# Side-chain chemistry in a minibinder for a tRNA methyltransferase

A surface rich in arginine and lysine poses a chemical problem: these side chains are charged at the tip, greasy along the stem and flexible throughout, so a binder must offset the cost of immobilizing them and displacing their water. Such a surface, largely helical and flanked by tyrosines, is the site here, on tRNA (cytidine(56)-2'-O)-methyltransferase from a Micrarchaeota archaeon.

Target sequence: MINVLAIGRNSYQNSLDLCVTSRALGASEITFIGKKDARLVNYINRMNSKWGGKFKVSFAKSCEEFLKTSDKAIKIYLTRYGTSFQEKSAMIITYKRIVLIVTDKEDVDYINKISDFKISITSQPHCRAASIAVFLHEYYKGRELAMHFENAAYKISQNGATEIKK

Starting minibinder, 79 residues: SDDEDDEVDMDEFNKFFDILLALAKKSGMSEIEIDEMLLRFGGDEMERMFRRLIRQYGGTMSLEELAALLLQRIRAAMQ

Computed backbone of the complex, before any changes:
Amino acid sequence: MINVLAIGRNSYQNSLDLCVTSRALGASEITFIGKKDARLVNYINRMNSKWGGKFKVSFAKSCEEFLKTSDKAIKIYLTRYGTSFQEKSAMIITYKRIVLIVTDKEDVDYINKISDFKISITSQPHCRAASIAVFLHEYYKGRELAMHFENAAYKISQNGATEIKK
Amino acid sequence: SDDEDDEVDMDEFNKFFDILLALAKKSGMSEIEIDEMLLRFGGDEMERMFRRLIRQYGGTMSLEELAALLLQRIRAAMQ
Repeated sequence: MINVLAIGRNSYQNSLDLCVTSRALGASEITFIGKKDARLVNYINRMNSKWGGKFKVSFAKSCEEFLKTSDKAIKIYLTRYGTSFQEKSAMIITYKRIVLIVTDKEDVDYINKISDFKISITSQPHCRAASIAVFLHEYYKGRELAMHFENAAYKISQNGATEIKK
Repeated sequence: SDDEDDEVDMDEFNKFFDILLALAKKSGMSEIEIDEMLLRFGGDEMERMFRRLIRQYGGTMSLEELAALLLQRIRAAMQ
């Protein structure tokens, strides 16, 4: 089970990109630190209704509150200042419960303290959604690309999206 | 004195957004039209428009009246 923790101030669009990427590639939940954003909740509810699945968007007041319920998960801080993912992936993917931590802030001391691993996907600047995507793809070995999303109202095929009639 | 850099009150914005979405559905917008509205106007632009409306009409219009006004402007822009 892979969950995402997003720390720092995120624009709506950046938050949305984190949500839809995480959902599509096999994460179970994303938690944002801060006040609820009804736009994100509504969008993900509409995505789940239309395309299926049970992906959850949550909001916690602080990292401390989040950690009270996630203390047993392996915390992986995705940052370009980390150890190479390519070198560590074989060991990391053996863990069953993972929280991926992403932030728009530069190297934050308390995130380093709470993280079990500080991992760089690449040594180049890129969006955080890309870091999540590469991690999930390696973790699932591509199985996420054909993942079933239950209770979808629509299905996608090479011919487009068609409604699933009852 | 006006403070044009006021941060959006997210509790108030969340109520406004929920009202706007409910009005869109009640007005007969299809799910496709609502998706287009949210794609074009439902992110940072809606937050900016809300901030301007609160600054201009806050205290004289309810959130429902503000949501109806914004929805009307969005639908006109979508034409």

Every structure here is modeled, and every outcome is a prediction from the model's interface score, not a measurement. Replacements are always in the binder, and each mutant is compared with the parent, the best design up to that point.

## Mutant 1

D11T + G42W ranks far worse, with no reliable binding arrangement. In the parent, D11 on helix 1 forms a salt bridge with target K35, which neutral threonine cannot preserve. Loop residue G42 only grazes target Y12 and R39, and tryptophan may be too bulky there. Either replacement could be responsible.

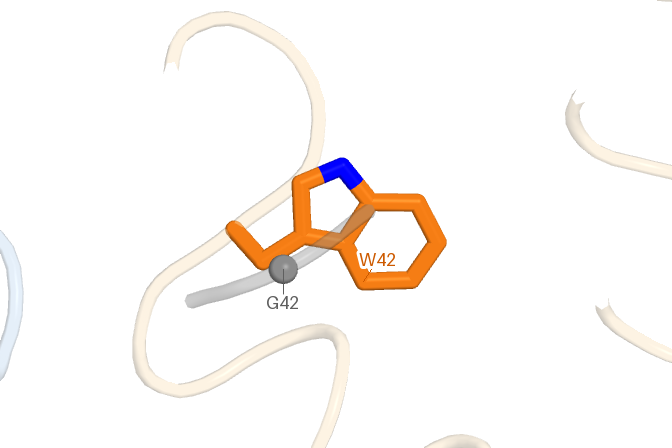
G42W, with no target residue near enough to draw; close-ups show old side chains in gray, new ones in orange and target residues in blue. Throughout, dashed lines are the polar contacts of just the one model drawn; the text goes by what most predictions agree on, which may be fewer bonds.

## Mutant 2

F17Y + G43L brings a large predicted loss, and the model cannot place the binder with confidence. F17 on helix 1 normally rests against target A38, R39 and N42, where an added hydroxyl may be awkward to bury. The loop backbone at G43 hydrogen-bonds to target R39, possibly in a conformation that leucine resists.

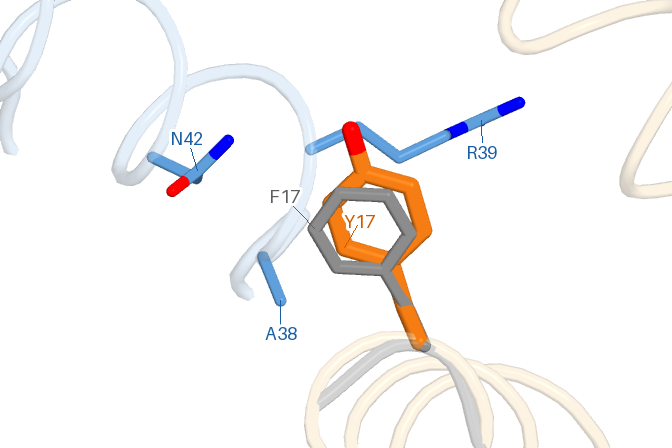
F17Y overlaid on the parent's pose, beside target A38, R39 and N42.

## Mutant 3

F17D + G43M is far inferior by the score and yields no dependable complex. Aspartate puts a short, charged group where the ring lay against target A38, R39 and N42. Methionine again removes the flexible glycine that bonds to R39, so the two effects cannot be separated.

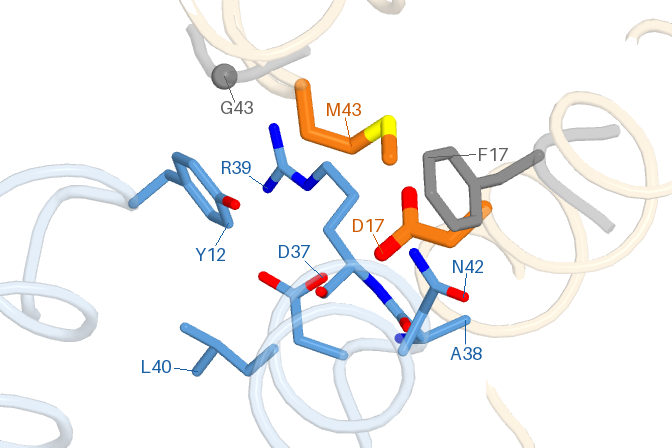
F17D + G43M overlaid on the parent's pose, among target Y12, D37, A38, R39, L40 and N42.

## Mutant 4

G42V + A68E ranks about level with the parent, which stays. Valine now leans on target R39, while position 68 on helix 4 has no lasting target contact in either form. Binder L38 and E47 gain packing against target R46 and R39, respectively. However, E47 also nears the like-charged target D37, and binder L21 leaves target N42, so gains and losses may cancel.

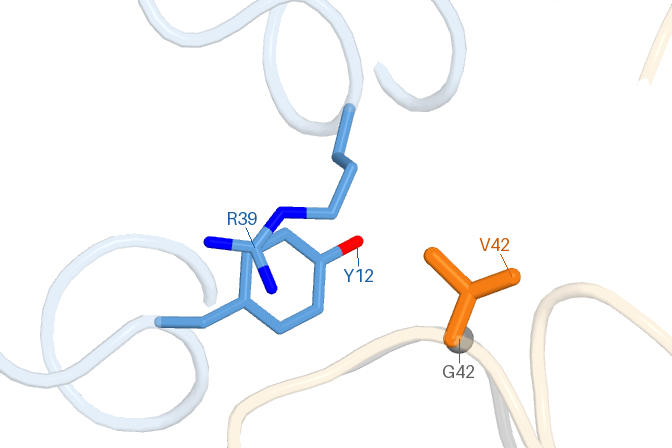
G42V beside target Y12 and R39.

## Mutant 5

With E31D + G42E, the predicted loss is large and the binder's placement uncertain. E31 on helix 2 holds target R46 through a salt bridge and a backbone hydrogen bond; aspartate keeps the charge with less reach. Glutamate at 42 adds a carboxylate near target Y12 and R39, where shedding water could be costly.

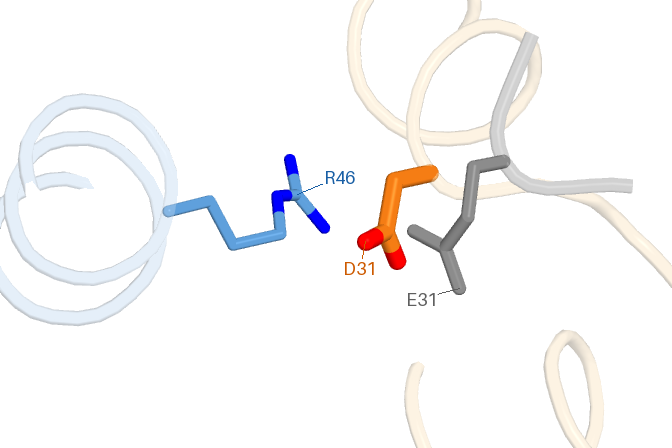
E31D beside target R46.

## Mutant 6

F13D + G43A ranks far worse and gives no trustworthy pose. The F13 ring on helix 1 covers part of target R39, and aspartate offers charge in place of that broad surface. Alanine may also strain the loop that bonds to R39, though neither explanation is tested alone.

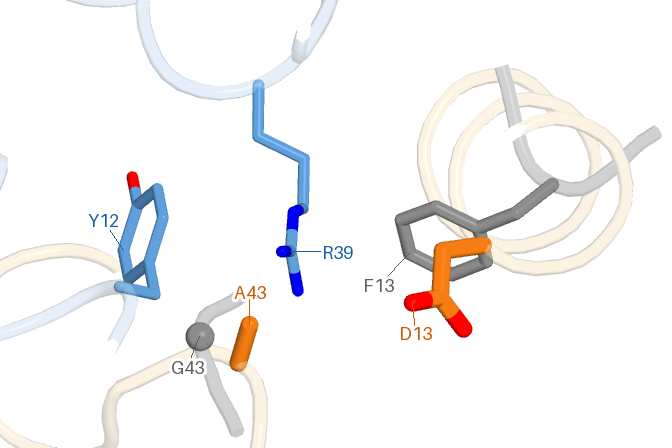
F13D + G43A near target Y12 and R39.

## Mutant 7

V8I + G42V ranks far better and becomes the parent. Where glycine barely reached, V42 now nestles against target Y12 and R39 and makes a backbone hydrogen bond to R39. Binder L38 gains a backbone hydrogen bond to target Y12 and packs against target Y43. Binder E47 adds packing on R39, while L21 loses target N42.

Loop position 8 has no persistent target contact before or after. Valine at 42 is the visible source of new contacts, but it brought no gain alongside A68E, so its partner replacement appears to matter.

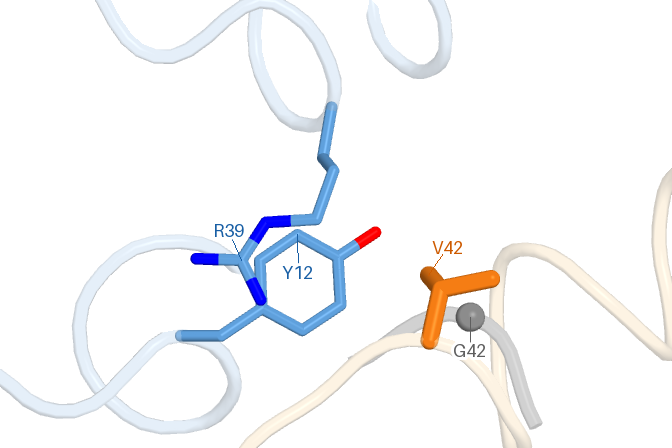
G42V with target Y12 and R39.

## Mutant 8

D18E + V42G is inferior by the score. Position 18 on helix 1 stays peripheral, brushing target A38 and now K36. Restoring glycine gives up the close fit with target Y12 and R39 and the hydrogen bond from position 42. Binder L38 also trades target Y12 and Y43 for R46. This supports a role for valine, although D18E may contribute.

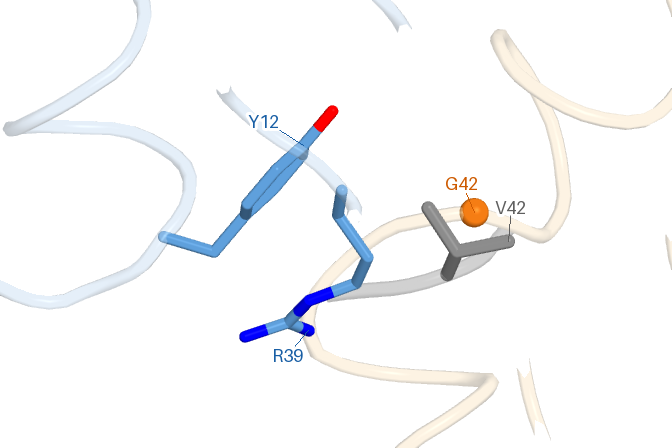
V42G beside target Y12 and R39.

## Mutant 9

A large predicted loss follows I34L + V42N, which leaves the complex poorly defined. I34 on helix 2 lies against target R46, and leucine changes its branching while staying nonpolar. Asparagine puts a polar amide where valine met target Y12 and R39, plausibly the more disruptive change.

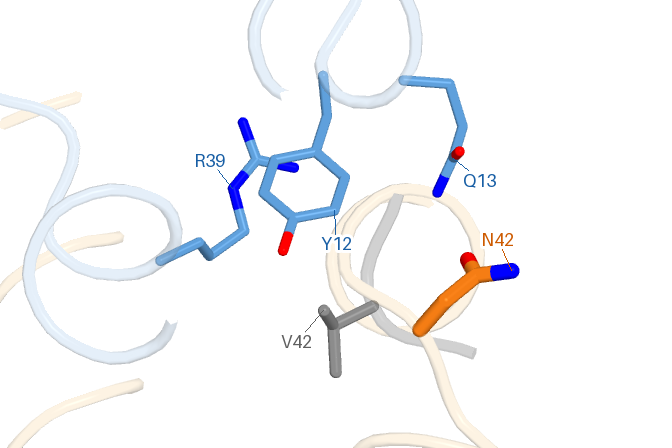
V42N near target Y12, Q13 and R39.

## Mutant 10

E7M + E31Q ranks far worse, without a convincing docked arrangement. Loop residue E7 paired with target R9 in the starting design but has no stable contact in this parent. Glutamine at 31 keeps the length of glutamate and removes its charge, making the missing salt bridge to target R46 the likelier cause.

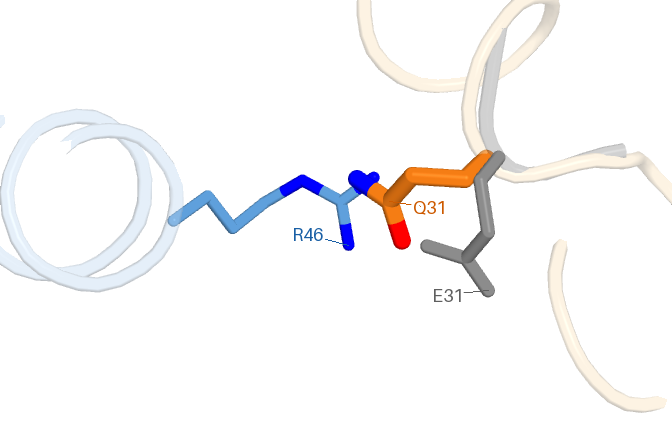
E31Q overlaid on the parent's pose, beside target R46.

## Mutant 11

N14S + E31D is far inferior by the score, and no reliable pose emerges. N14 on helix 1 hydrogen-bonds to the target backbone at K36 and A38 and rests on A38. Serine may be too short to do the same, since a backbone cannot easily move to meet it. The acid facing target R46 is shortened too.

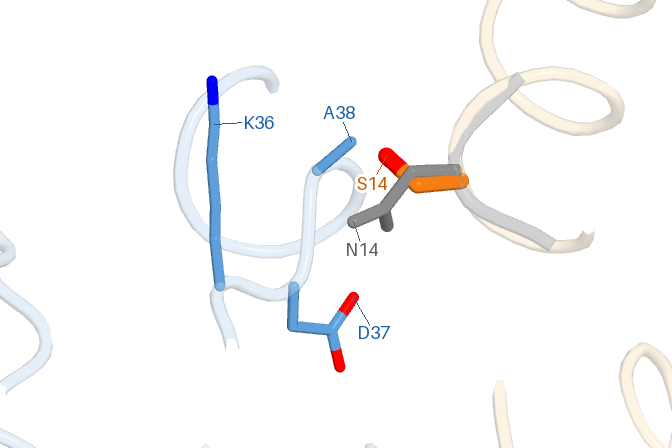
N14S overlaid on the parent's pose, near target K36, D37 and A38.

## Mutant 12

For F13I + F17V, the predicted loss is large. Both smaller side chains still touch target R39, but V17 no longer reaches target A38 or N42. Binder G43 loses its hydrogen bond to R39, while L21 regains target N42. Nonpolar character alone seems insufficient here; the breadth of the rings probably matters.

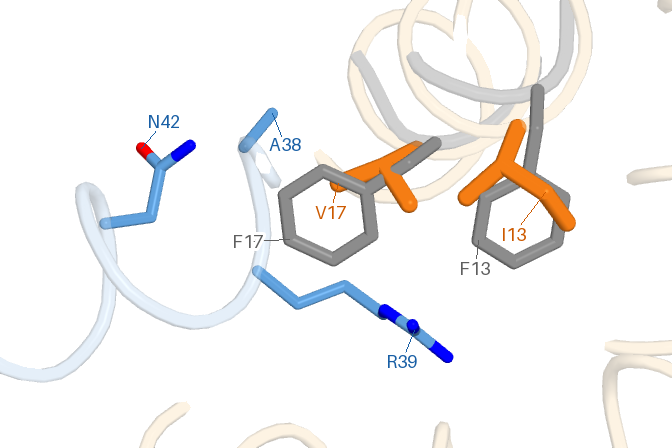
F13I + F17V against target A38, R39 and N42.

## Mutant 13

M10F + I34A ranks far worse, with the binder's position unresolved. Flexible M10 on helix 1 fits against target K35 and D37, where a rigid ring may not. Alanine at 34 removes most of the side chain that supported target R46. Crowding, lost packing or both could be at work.

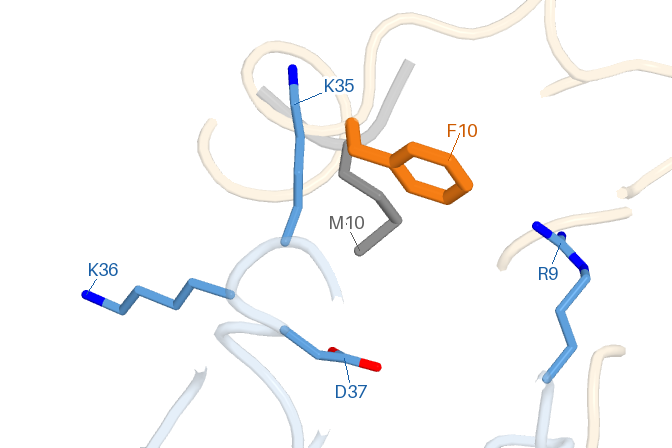
M10F overlaid on the parent's pose, near target R9, K35, K36 and D37.

## Mutant 14

E4D + F41Y gives a predicted gain and is carried forward as the parent. One replacement shortens an acid, and the other adds a hydroxyl to a ring. Both sit in loops and neither holds a target contact before or after, so the contacts do not explain the gain.

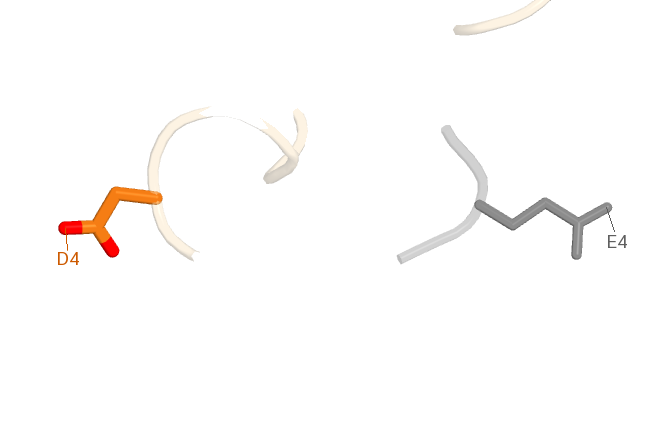
E4D, with the old binder overlaid on the new pose and no target residue near enough to draw.

## Mutant 15

E31D + I34L leaves the ranking essentially unchanged, and the parent is retained. D31 keeps the salt bridge and backbone hydrogen bond to target R46, and L34 still lies against it. A like-charge approach between binder K25 and R46 disappears. This tolerance points toward G42E, V42N and N14S as the problems in mutants 5, 9 and 11, though those had different parents.

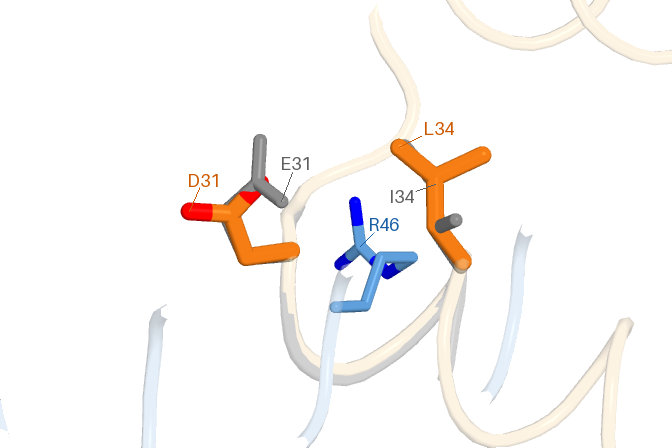
E31D + I34L beside target R46.

## Mutant 16

K25Q + D35M ranks far worse. Glutamine on helix 1 removes a positive charge near target R46, and methionine on helix 2 packs against target Y43, R46 and M47. But the D35 salt bridges to target R46 and K50 are gone, as is the backbone hydrogen bond from binder E31. The new packing apparently cannot replace that charge pairing.

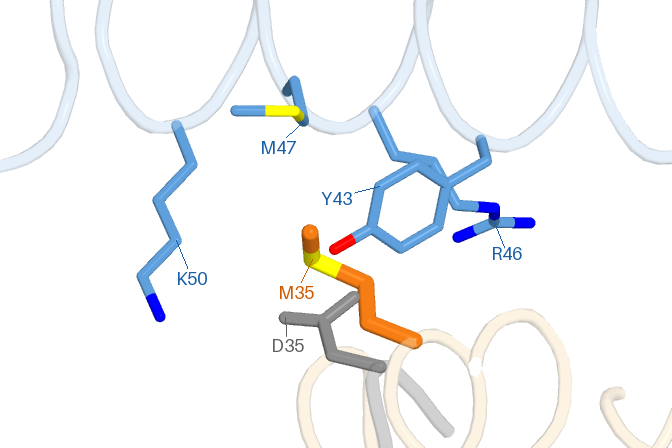
D35M among target Y43, R46, M47 and K50.

## Mutant 17

F17D + E47Q is far inferior by the score and has no well-defined complex. Aspartate again removes the ring facing target A38, R39 and N42. On helix 3, glutamine neutralizes E47, which both lies along R39 and forms a salt bridge with it. That arginine presumably loses support from two directions.

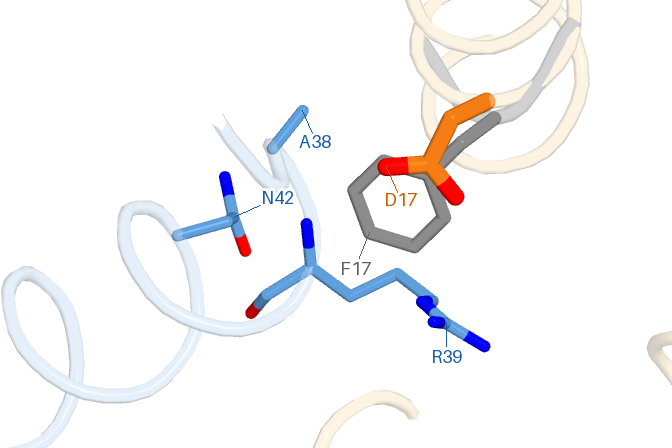
F17D overlaid on the parent's pose, beside target A38, R39 and N42.

## Mutant 18

D35E + E47I produces a large predicted loss, with no credible placement. Glutamate keeps the charge at 35 but may overreach target R46 and K50. Isoleucine at 47 could still pack against target R39, yet cannot pair with its charge. The blame cannot be divided between them.

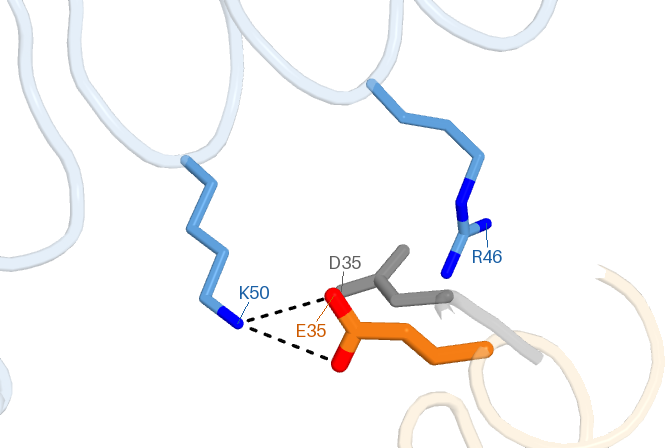
D35E beside target R46 and K50.

## What the target asks of a binder

The best design overall is mutant 14, carrying E4D + V8I + F41Y + G42V. It ranks far better than the start and has a confidently predicted interface.

Final sequence: SDDDDDEIDMDEFNKFFDILLALAKKSGMSEIEIDEMLLRYVGDEMERMFRRLIRQYGGTMSLEELAALLLQRIRAAMQ

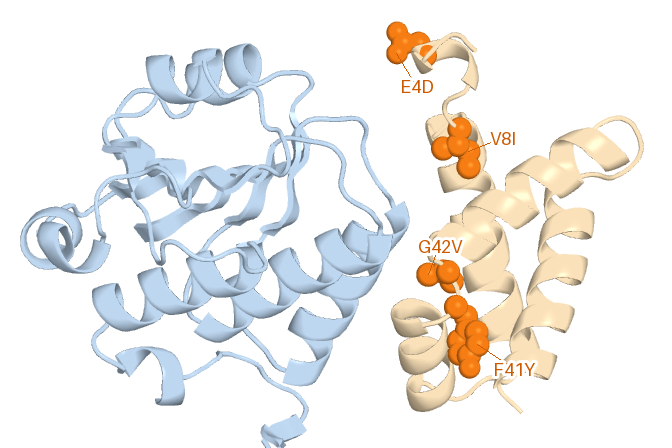
The final complex, with the target in pale blue, the binder in pale orange and side chains that differ from the start as orange spheres.

The predictions favor giving each of two target arginines both nonpolar cover and an acidic partner. For R39, that means binder rings at F13 and F17, a compact nonpolar V42 that also meets target Y12, and the acid E47. For R46, it means isoleucine or leucine at binder position 34, glutamate or aspartate at 31, and D35, which also pairs with target K50.

Around these, the favored binder keeps flexible M10 against target K35 and D37, the N14 amide on the target backbone, and L38 and L39 against target Y43. Glycine is the safest choice at binder position 43, as every mutant replacing it ranks far worse.

The predictions disfavor neutralizing the interface acids, shrinking the two rings, shortening N14, and placing polar or very bulky side chains at binder position 42. Because every mutant carries two replacements, these preferences for individual positions remain inferences.